The starting design is a nanobody that sits against the putative bacterial regulatory protein Acfer_1421, using its three CDR loops and part of its framework.

Target sequence: MDIKMINIGFGNMVSGQRVITIIGPDSAPIKRIVQDGRDKGVVIDATYGRRTRAVLIMDSGHIVLSALQPETIANRFATPEDDEDTAAEEKEEPNE

Starting nanobody: QVQLVESGGGMVQPGGSLRLSCAASGFTISDSILSWVRRAPGKGPEWVSTITDDGDDTNYADSVKGRFTISRDNAKNTLYLQMNSLKPEDTALYYCAAVLGPDYPTHWGQGTQVTVSS

Co-folded model of the target and the binder:
Amino acid sequence: MDIKMINIGFGNMVSGQRVITIIGPDSAPIKRIVQDGRDKGVVIDATYGRRTRAVLIMDSGHIVLSALQPETIANRFATPEDDEDTAAEEKEEPNE
Amino acid sequence: QVQLVESGGGMVQPGGSLRLSCAASGFTISDSILSWVRRAPGKGPEWVSTITDDGDDTNYADSVKGRFTISRDNAKNTLYLQMNSLKPEDTALYYCAAVLGPDYPTHWGQGTQVTVSS
Repeated sequence: MDIKMINIGFGNMVSGQRVITIIGPDSAPIKRIVQDGRDKGVVIDATYGRRTRAVLIMDSGHIVLSALQPETIANRFATPEDDEDTAAEEKEEPNE
Repeated sequence: QVQLVESGGGMVQPGGSLRLSCAASGFTISDSILSWVRRAPGKGPEWVSTITDDGDDTNYADSVKGRFTISRDNAKNTLYLQMNSLKPEDTALYYCAAVLGPDYPTHWGQGTQVTVSS
């Protein structure tokens, strides 16, 4: 069984097989879950100080924050993992 | 006591449609973020779709966008996945998962089999 690693920005990788949830950060329930996760020490902030655009919930219960849009991360489940590019040039939407 | 039970799977020809259901008991889905995750033969789990507990936001893996629609009926305590334009690549065991927050383990169903073949 191949393990697919998904780049969620800034060289941060998650195992695609352990992801349960990929969703935007804006709903009140998601904000509450993220804050509760901060209080319990299970949030992994992978935004590198940029605006959070996606929340990933892992099968371990960890909550991962990414500056990539949920749709960008979702697309990476469909891309071939062979010779996966870890290059920074496509890690997030260009908004600069 | 917490239970998720998927149903609605079956065998269908390419281009066909199926509607999966995930009925929850022992908790109310209005308190949870719900996802579908599938496991194809010989492969590991693959995230398919997520819907927020109020239903206002959804997300889909790129491989199913435009063909699958996640929805929920909080009054019936049930999650749905409408699958249209099915392809052989969609053949998998489909699980629902409920995330209530960091104080609770993720709840999983037993899965329902979807087989797409001629």

All structures and outcomes here are computed predictions, not experimental measurements. Numbering is sequential along each chain, with no antibody scheme, and residues belong to the binder unless marked as the target's.

S35 and framework residues W47 and W108 gather around target I20. In CDR2, T50, T52 and D57 lie against target I23, while N59 hydrogen-bonds to the target backbone. In CDR3, V99 meets target I57, and D103 forms a salt bridge with target K40. Each trial changes the parent, meaning the best design so far, and is compared with it.

## Trial 1

How does D54Y/T106K change affinity for the target?

Result: Predicted affinity falls sharply. D54 in CDR2 has no stable contact, while T106 in CDR3 rests on target I20. Lysine may be a poor neighbour for that hydrocarbon side chain, but the variant cannot be placed reliably and neither change is isolated.

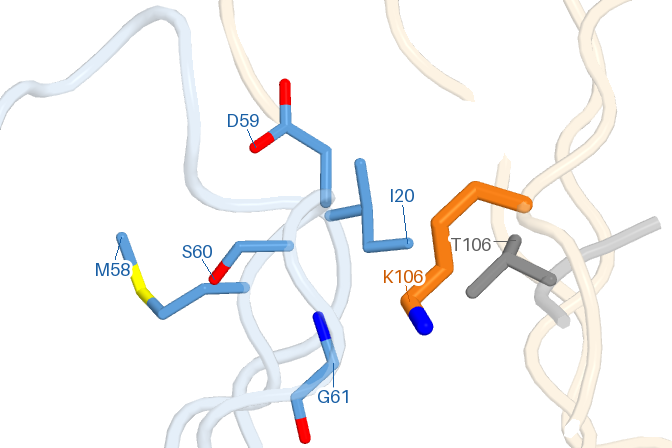
T106K beside target I20 and M58 to G61, with the old side chain gray, the new one orange and target residues blue. In every panel, a dashed line is a polar contact in that particular model; some don't hold up in repeat predictions, and the text doesn't count them.

## Trial 2

Is D57F/G101M tolerated without loss of affinity?

Result: No, a large loss is predicted. In the parent, D57 lies against target I23, and G101 in CDR3 grazes target I33. Both replacements add hydrophobic bulk that may not fit, although the variant's binding geometry is too uncertain to tell.

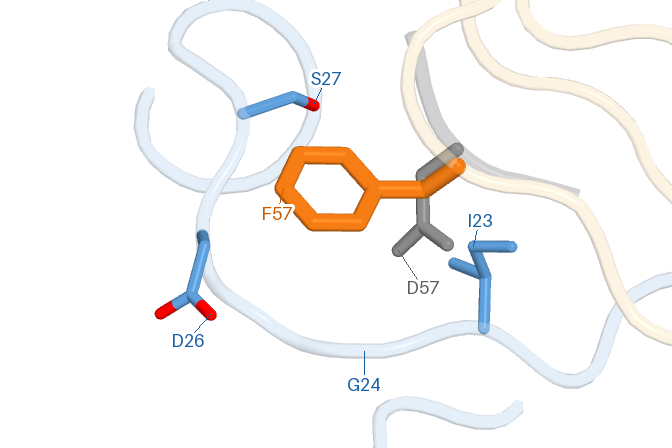
D57F near target I23, G24, D26 and S27.

## Trial 3

Does D53Y/D57G strengthen or weaken the complex?

Result: It greatly weakens the modelled complex. Y53 keeps the aspartate's contact with target P29, but G57, lacking a side chain, nearly lets go of target I23. N59 also loses its hydrogen bond to target P70. New packing against target I33 and K40 apparently cannot compensate.

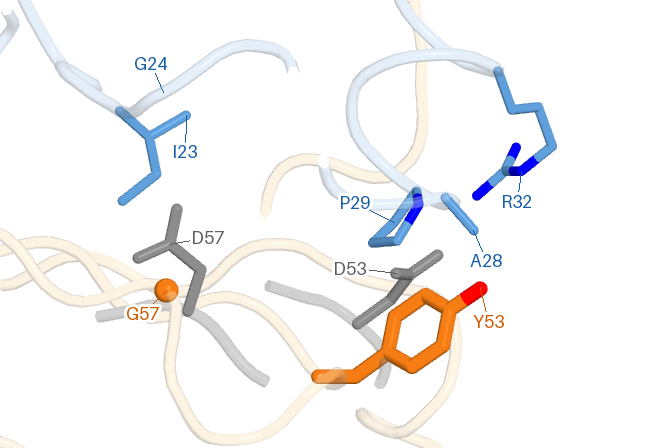
D53Y/D57G with target I23, G24, P29 and R32.

## Trial 4

How does D57S/N59L change affinity for the target?

Result: It is predicted to lower it. S57 still touches target I23, and L59 spreads over target I22, I23, P70, E71 and A74. However, leucine cannot reproduce the asparagine's hydrogen bonds to the backbone of target I22 and P70, which may be worth more than the added packing.

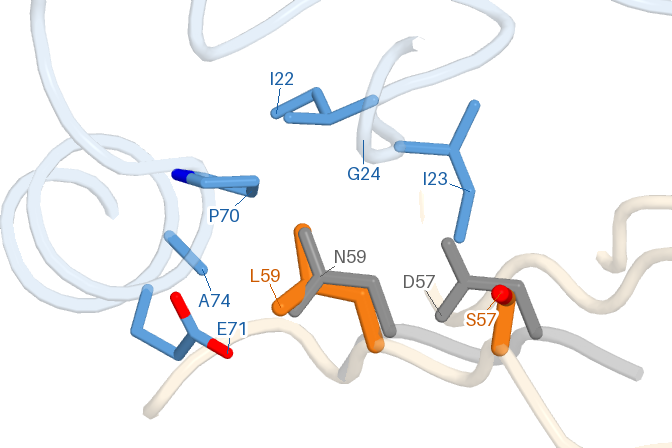
D57S/N59L among target I22, I23, P70, E71 and A74.

## Trial 5

Is N59L/P102Q tolerated without loss of affinity?

Result: No, computed affinity drops steeply. L59 again trades hydrogen bonds for packing. In CDR3, proline's packing against target D36, G37 and K40 gives way to a backbone hydrogen bond to that lysine. Although Y104 gains contacts, W47 and D62 lose bonds to the target backbone, suggesting a disturbance across the interface.

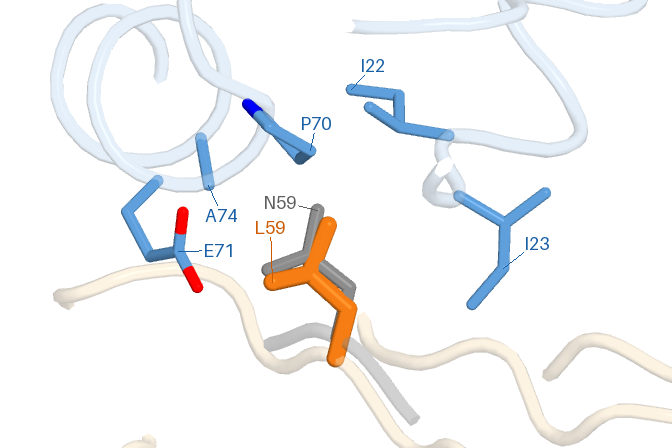
N59L facing target I22, I23, P70 and E71.

## Trial 6

Does D57E/G101A strengthen or weaken the complex?

Result: It strengthens the predicted complex and becomes the parent. E57 keeps both the negative charge and the contact with target I23, and adds a hydrogen bond to the backbone of target G24. A101, like glycine, only brushes target I33. Glutamate's longer reach plausibly helps, even as W47 and N59 lose bonds to target I20 and P70, but the changes are not tested separately.

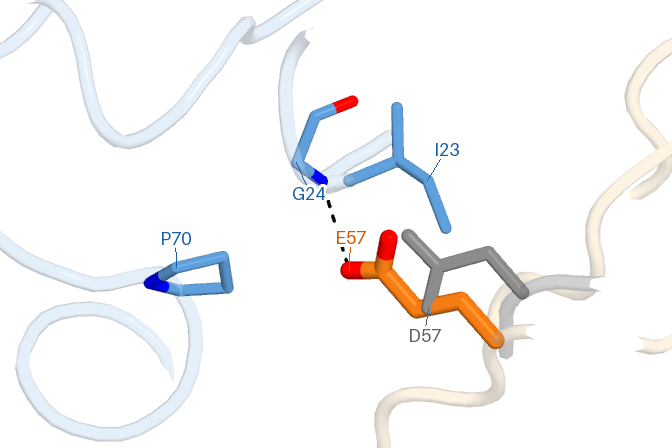
D57E beside target I23, G24 and P70.

## Trial 7

How does D53S/E57R change affinity for the target?

Result: It is expected to lower it greatly. The parent's D53 touches target P29, and E57 bonds to target G24. Arginine reverses the charge and cannot accept a hydrogen bond as glutamate does. This is only a possible cause, since no dependable arrangement emerges.

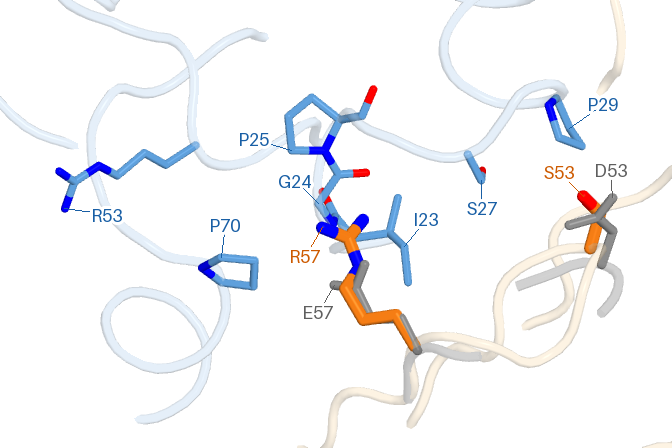
D53S/E57R laid onto the parent's pose, near target I23, G24, P29 and R53.

## Trial 8

Is E57F/D103W tolerated without loss of affinity?

Result: No, much of the predicted affinity is lost, and the binder's placement is uncertain. D103 has no lasting contact in this parent. Phenylalanine cannot make E57's hydrogen bond to target G24, which may matter, though the bulky tryptophan could contribute too.

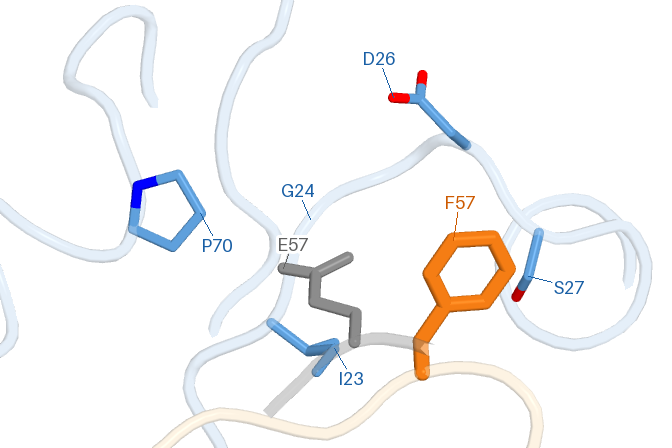
E57F with target I23, G24, S27 and P70.

## Trial 9

Does S35L/Y104K strengthen or weaken the complex?

Result: The modelled complex is far weaker, with no well-defined geometry. S35 in CDR1 hydrogen-bonds to target T21 and the backbone of target I20, while Y104 in CDR3 leans on target G61. Leucine removes a bonding hydroxyl and lysine replaces a ring with a flexible, charged chain; either could be costly.

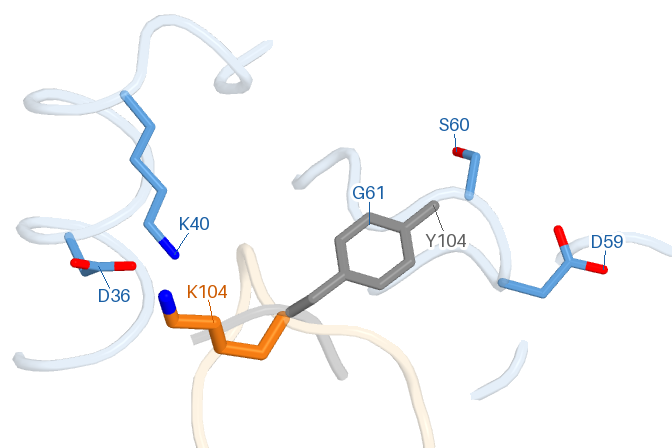
Y104K laid onto the parent's pose, near target D36, K40 and G61.

## Trial 10

How does I33Y/Y104T change affinity for the target?

Result: Computed affinity is much lower. The binder's I33, in CDR1, sits against target P29, where tyrosine may be too large. Threonine may also be too short to replace Y104 against target G61. Without a trustworthy structure, both ideas remain tentative.

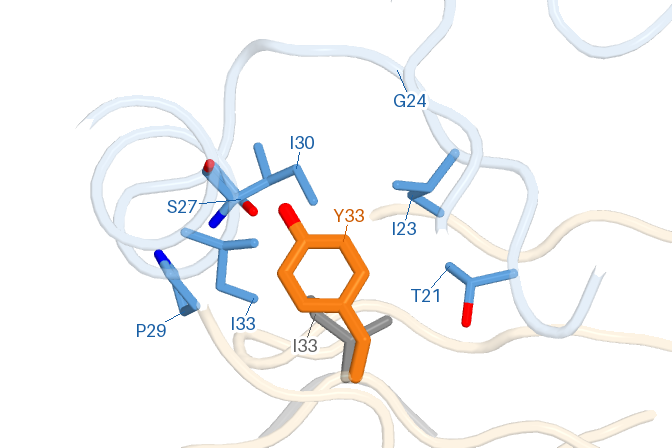
I33Y laid onto the parent's pose, among target I23, P29, I30 and I33.

## Trial 11

Is E57Y/D103H tolerated without loss of affinity?

Result: No, the predicted loss is large, and the binding mode is unresolved. D103 has no firm contact to give up, whereas E57 engages target I23 and G24. An aromatic ring again seems a poor substitute for this acid, though it never appears alone.

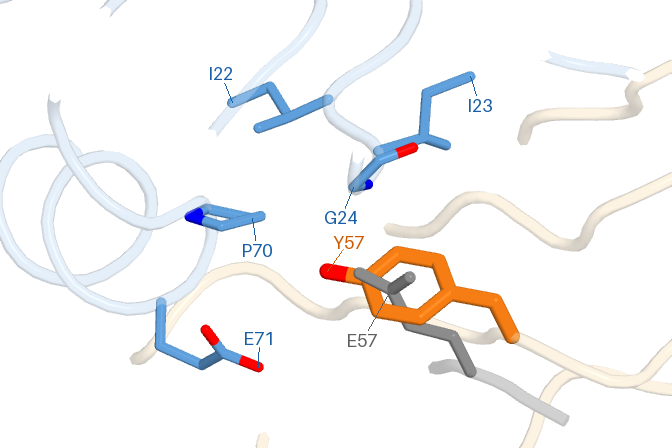
E57Y near target I22, I23, G24 and P70.

## Trial 12

Does D103L/P105L strengthen or weaken the complex?

Result: It does neither in the prediction, so the parent stays. L103 gains only glancing contact with target D36 and K40, and L105 loses proline's faint contact with target I57, M58 and G61. These CDR3 positions seem to carry little of the interface.

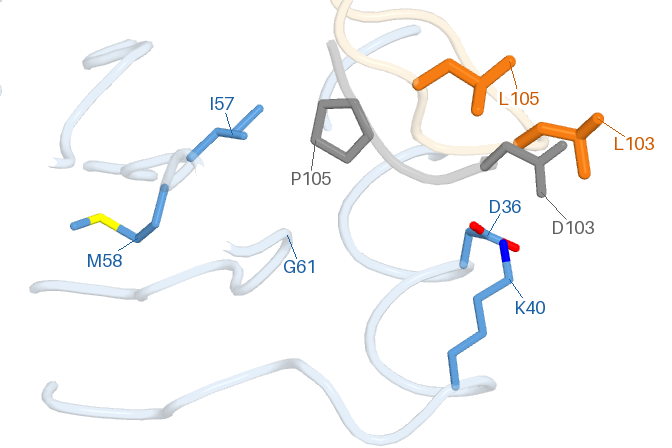
D103L/P105L with target D36, K40, I57, M58 and G61.

## Trial 13

How does D103Y/Y104I change affinity for the target?

Result: It lowers predicted affinity. Y103 merely skims target K40 and G61, while I104 loses the parent tyrosine's packing against target G61. A ring at the neighbouring position apparently cannot stand in for Y104.

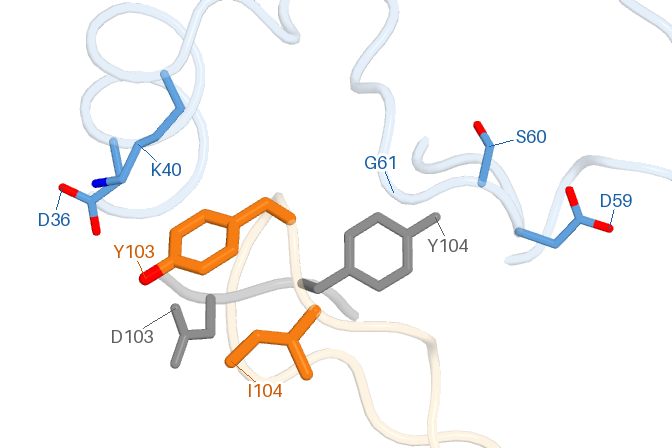
D103Y/Y104I beside target D36, K40 and G61.

## Trial 14

Is T50M/D53F tolerated without loss of affinity?

Result: No, modelled affinity falls a long way. T50 nestles against target T21 and I23 and hydrogen-bonds to the backbone of target I22. Methionine is longer and lacks the hydroxyl, so it may disrupt that fit. The variant has no reliable placement, and replacing D53 beside target P29 may also hurt.

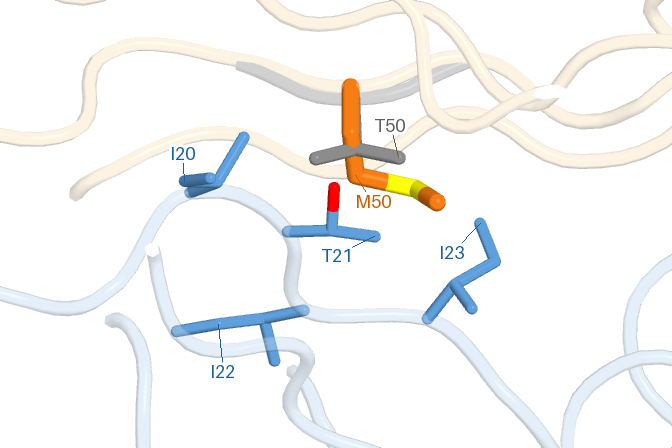
T50M laid onto the parent's pose, against target I20 to I23.

## Trial 15

Does P105V/T106E strengthen or weaken the complex?

Result: It is predicted to weaken it severely, leaving the geometry in doubt. P105 makes only light contact, but T106 rests on target I20. Together with trial 1, this suggests that a charge of either sign is unwelcome beside that isoleucine.

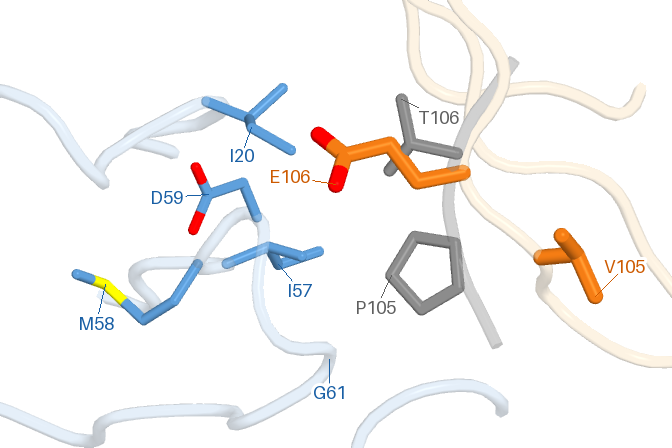
P105V/T106E laid onto the parent's pose, near target I20, I57 and D59.

## Trial 16

How does D103Q/Y104L change affinity for the target?

Result: Expected affinity goes down. Q103 grazes target D36 and K40, and the binder's I33 gains contact with target I30, but L104 does not hold tyrosine's place against target G61. As in trial 13, hydrophobicity alone seems insufficient at position 104.

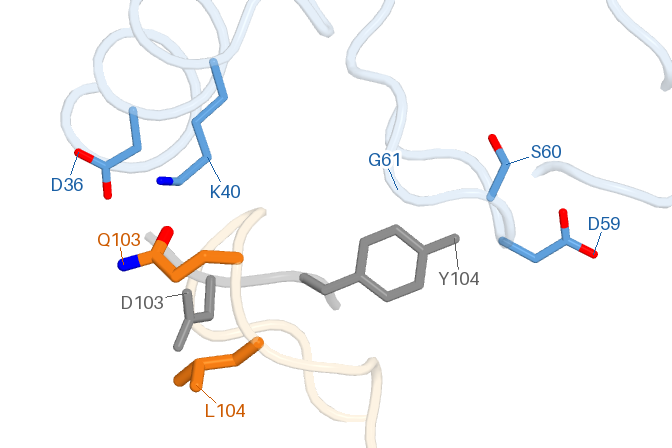
D103Q/Y104L with target D36, K40 and G61.

## Trial 17

Is T50M/V99M tolerated without loss of affinity?

Result: No, a heavy loss is computed, with no convincing arrangement of the complex. T50 bonds to the backbone of target I22, and V99 touches target I57. Longer side chains may crowd both sites. T50M now features in two large losses, which implicates it without isolating it.

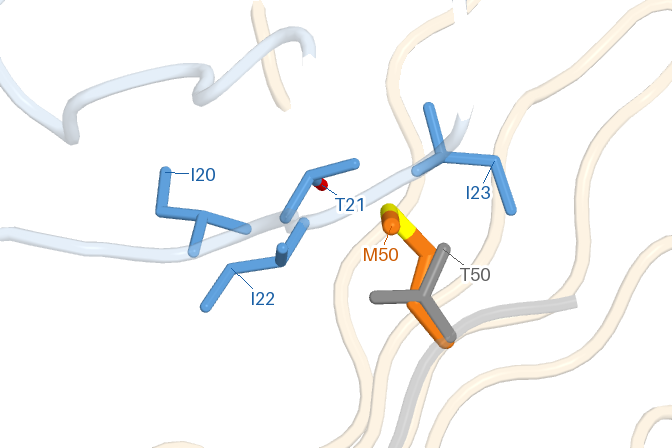
T50M laid onto the parent's pose, beside target I20, T21, I22 and I23.

## Trial 18

Does T52S/T106I strengthen or weaken the complex?

Result: It strengthens the modelled complex, and both changes pass into the new parent. The smaller S52 eases away from target I23. I106 lies against target D59, whereas threonine meets target I20. Framework residues A61, D62 and S63 also engage target F77 through packing or backbone hydrogen bonds. The gain may reflect a resettling of the binder as much as either side chain.

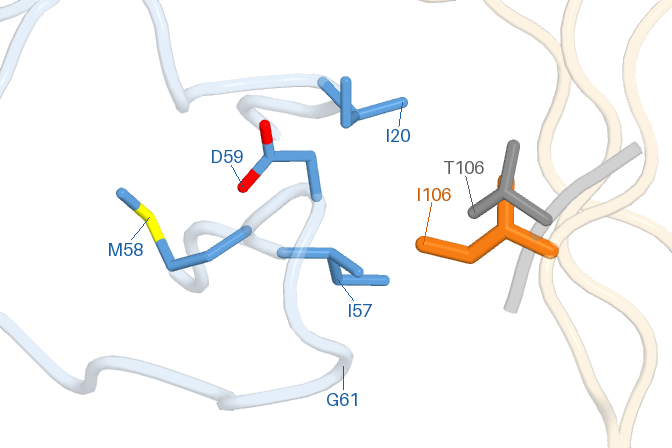
T106I among target I20, I57, M58 and D59.

## Trial 19

How does G55S/P105S change affinity for the target?

Result: It raises predicted affinity, and both changes are kept. Neither position 55 in CDR2 nor 105 in CDR3 holds a steady contact before or after, so direct contacts do not explain the gain. Elsewhere, P102 meets target R32, the Y104 backbone bonds to target D36, and D103 approaches that same acid, while the recent contacts with target F77 disappear. Removing proline may let CDR3 settle differently.

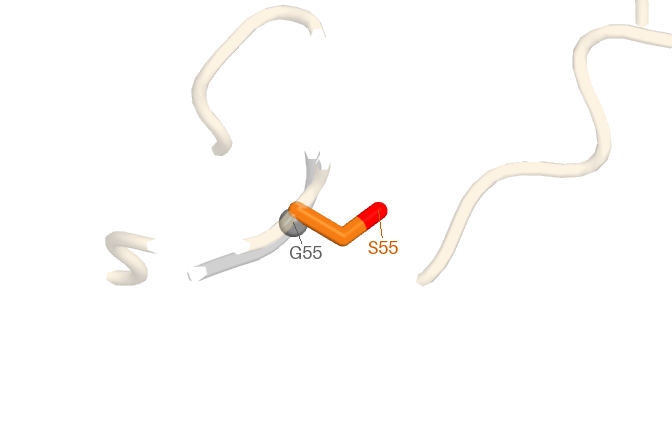
G55S, with no target residue close enough to be drawn.

## The best design overall

The last parent carries T52S/G55S/D57E/G101A/P105S/T106I. It is predicted to bind far better than the starting design, with a confidently modelled interface.

Final sequence: QVQLVESGGGMVQPGGSLRLSCAASGFTISDSILSWVRRAPGKGPEWVSTISDDSDETNYADSVKGRFTISRDNAKNTLYLQMNSLKPEDTALYYCAAVLAPDYSIHWGQGTQVTVSS

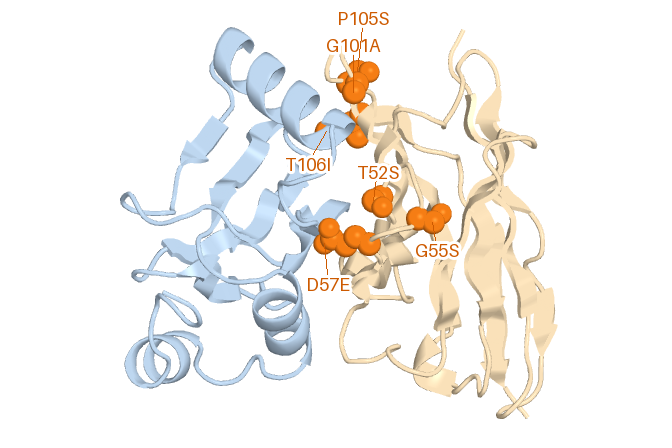
The whole final complex, with the target pale blue, the binder pale orange and side chains that differ from the start as orange spheres.

## What this target wants

Along the target strand from I20 to I23, the predictions favor compact polar side chains that bond to its backbone: S35, T50 and N59. Just beyond, they favor an acid at position 57, with glutamate reaching target G24.

Hydrophobic packing surrounds these bonds. V37, W47, I106 and W108 cover target I20, and W47 also meets target A74 and F77. V99 and A101 lie against target I33. Position 104 appears to need tyrosine, which in the final model packs among target I33, V42, I57 and I63 and bonds to the backbone of target G61. D53, beside target P29, is also worth retaining, while positions 103 and 105 seem more permissive.

Because the changes all come in pairs, these individual preferences are inferences. Taken together, the predictions favor avoiding hydrophobic replacements at 35, 50 and 59, loss of the acid at 57, loss of the tyrosine at 104, and either charge at 106.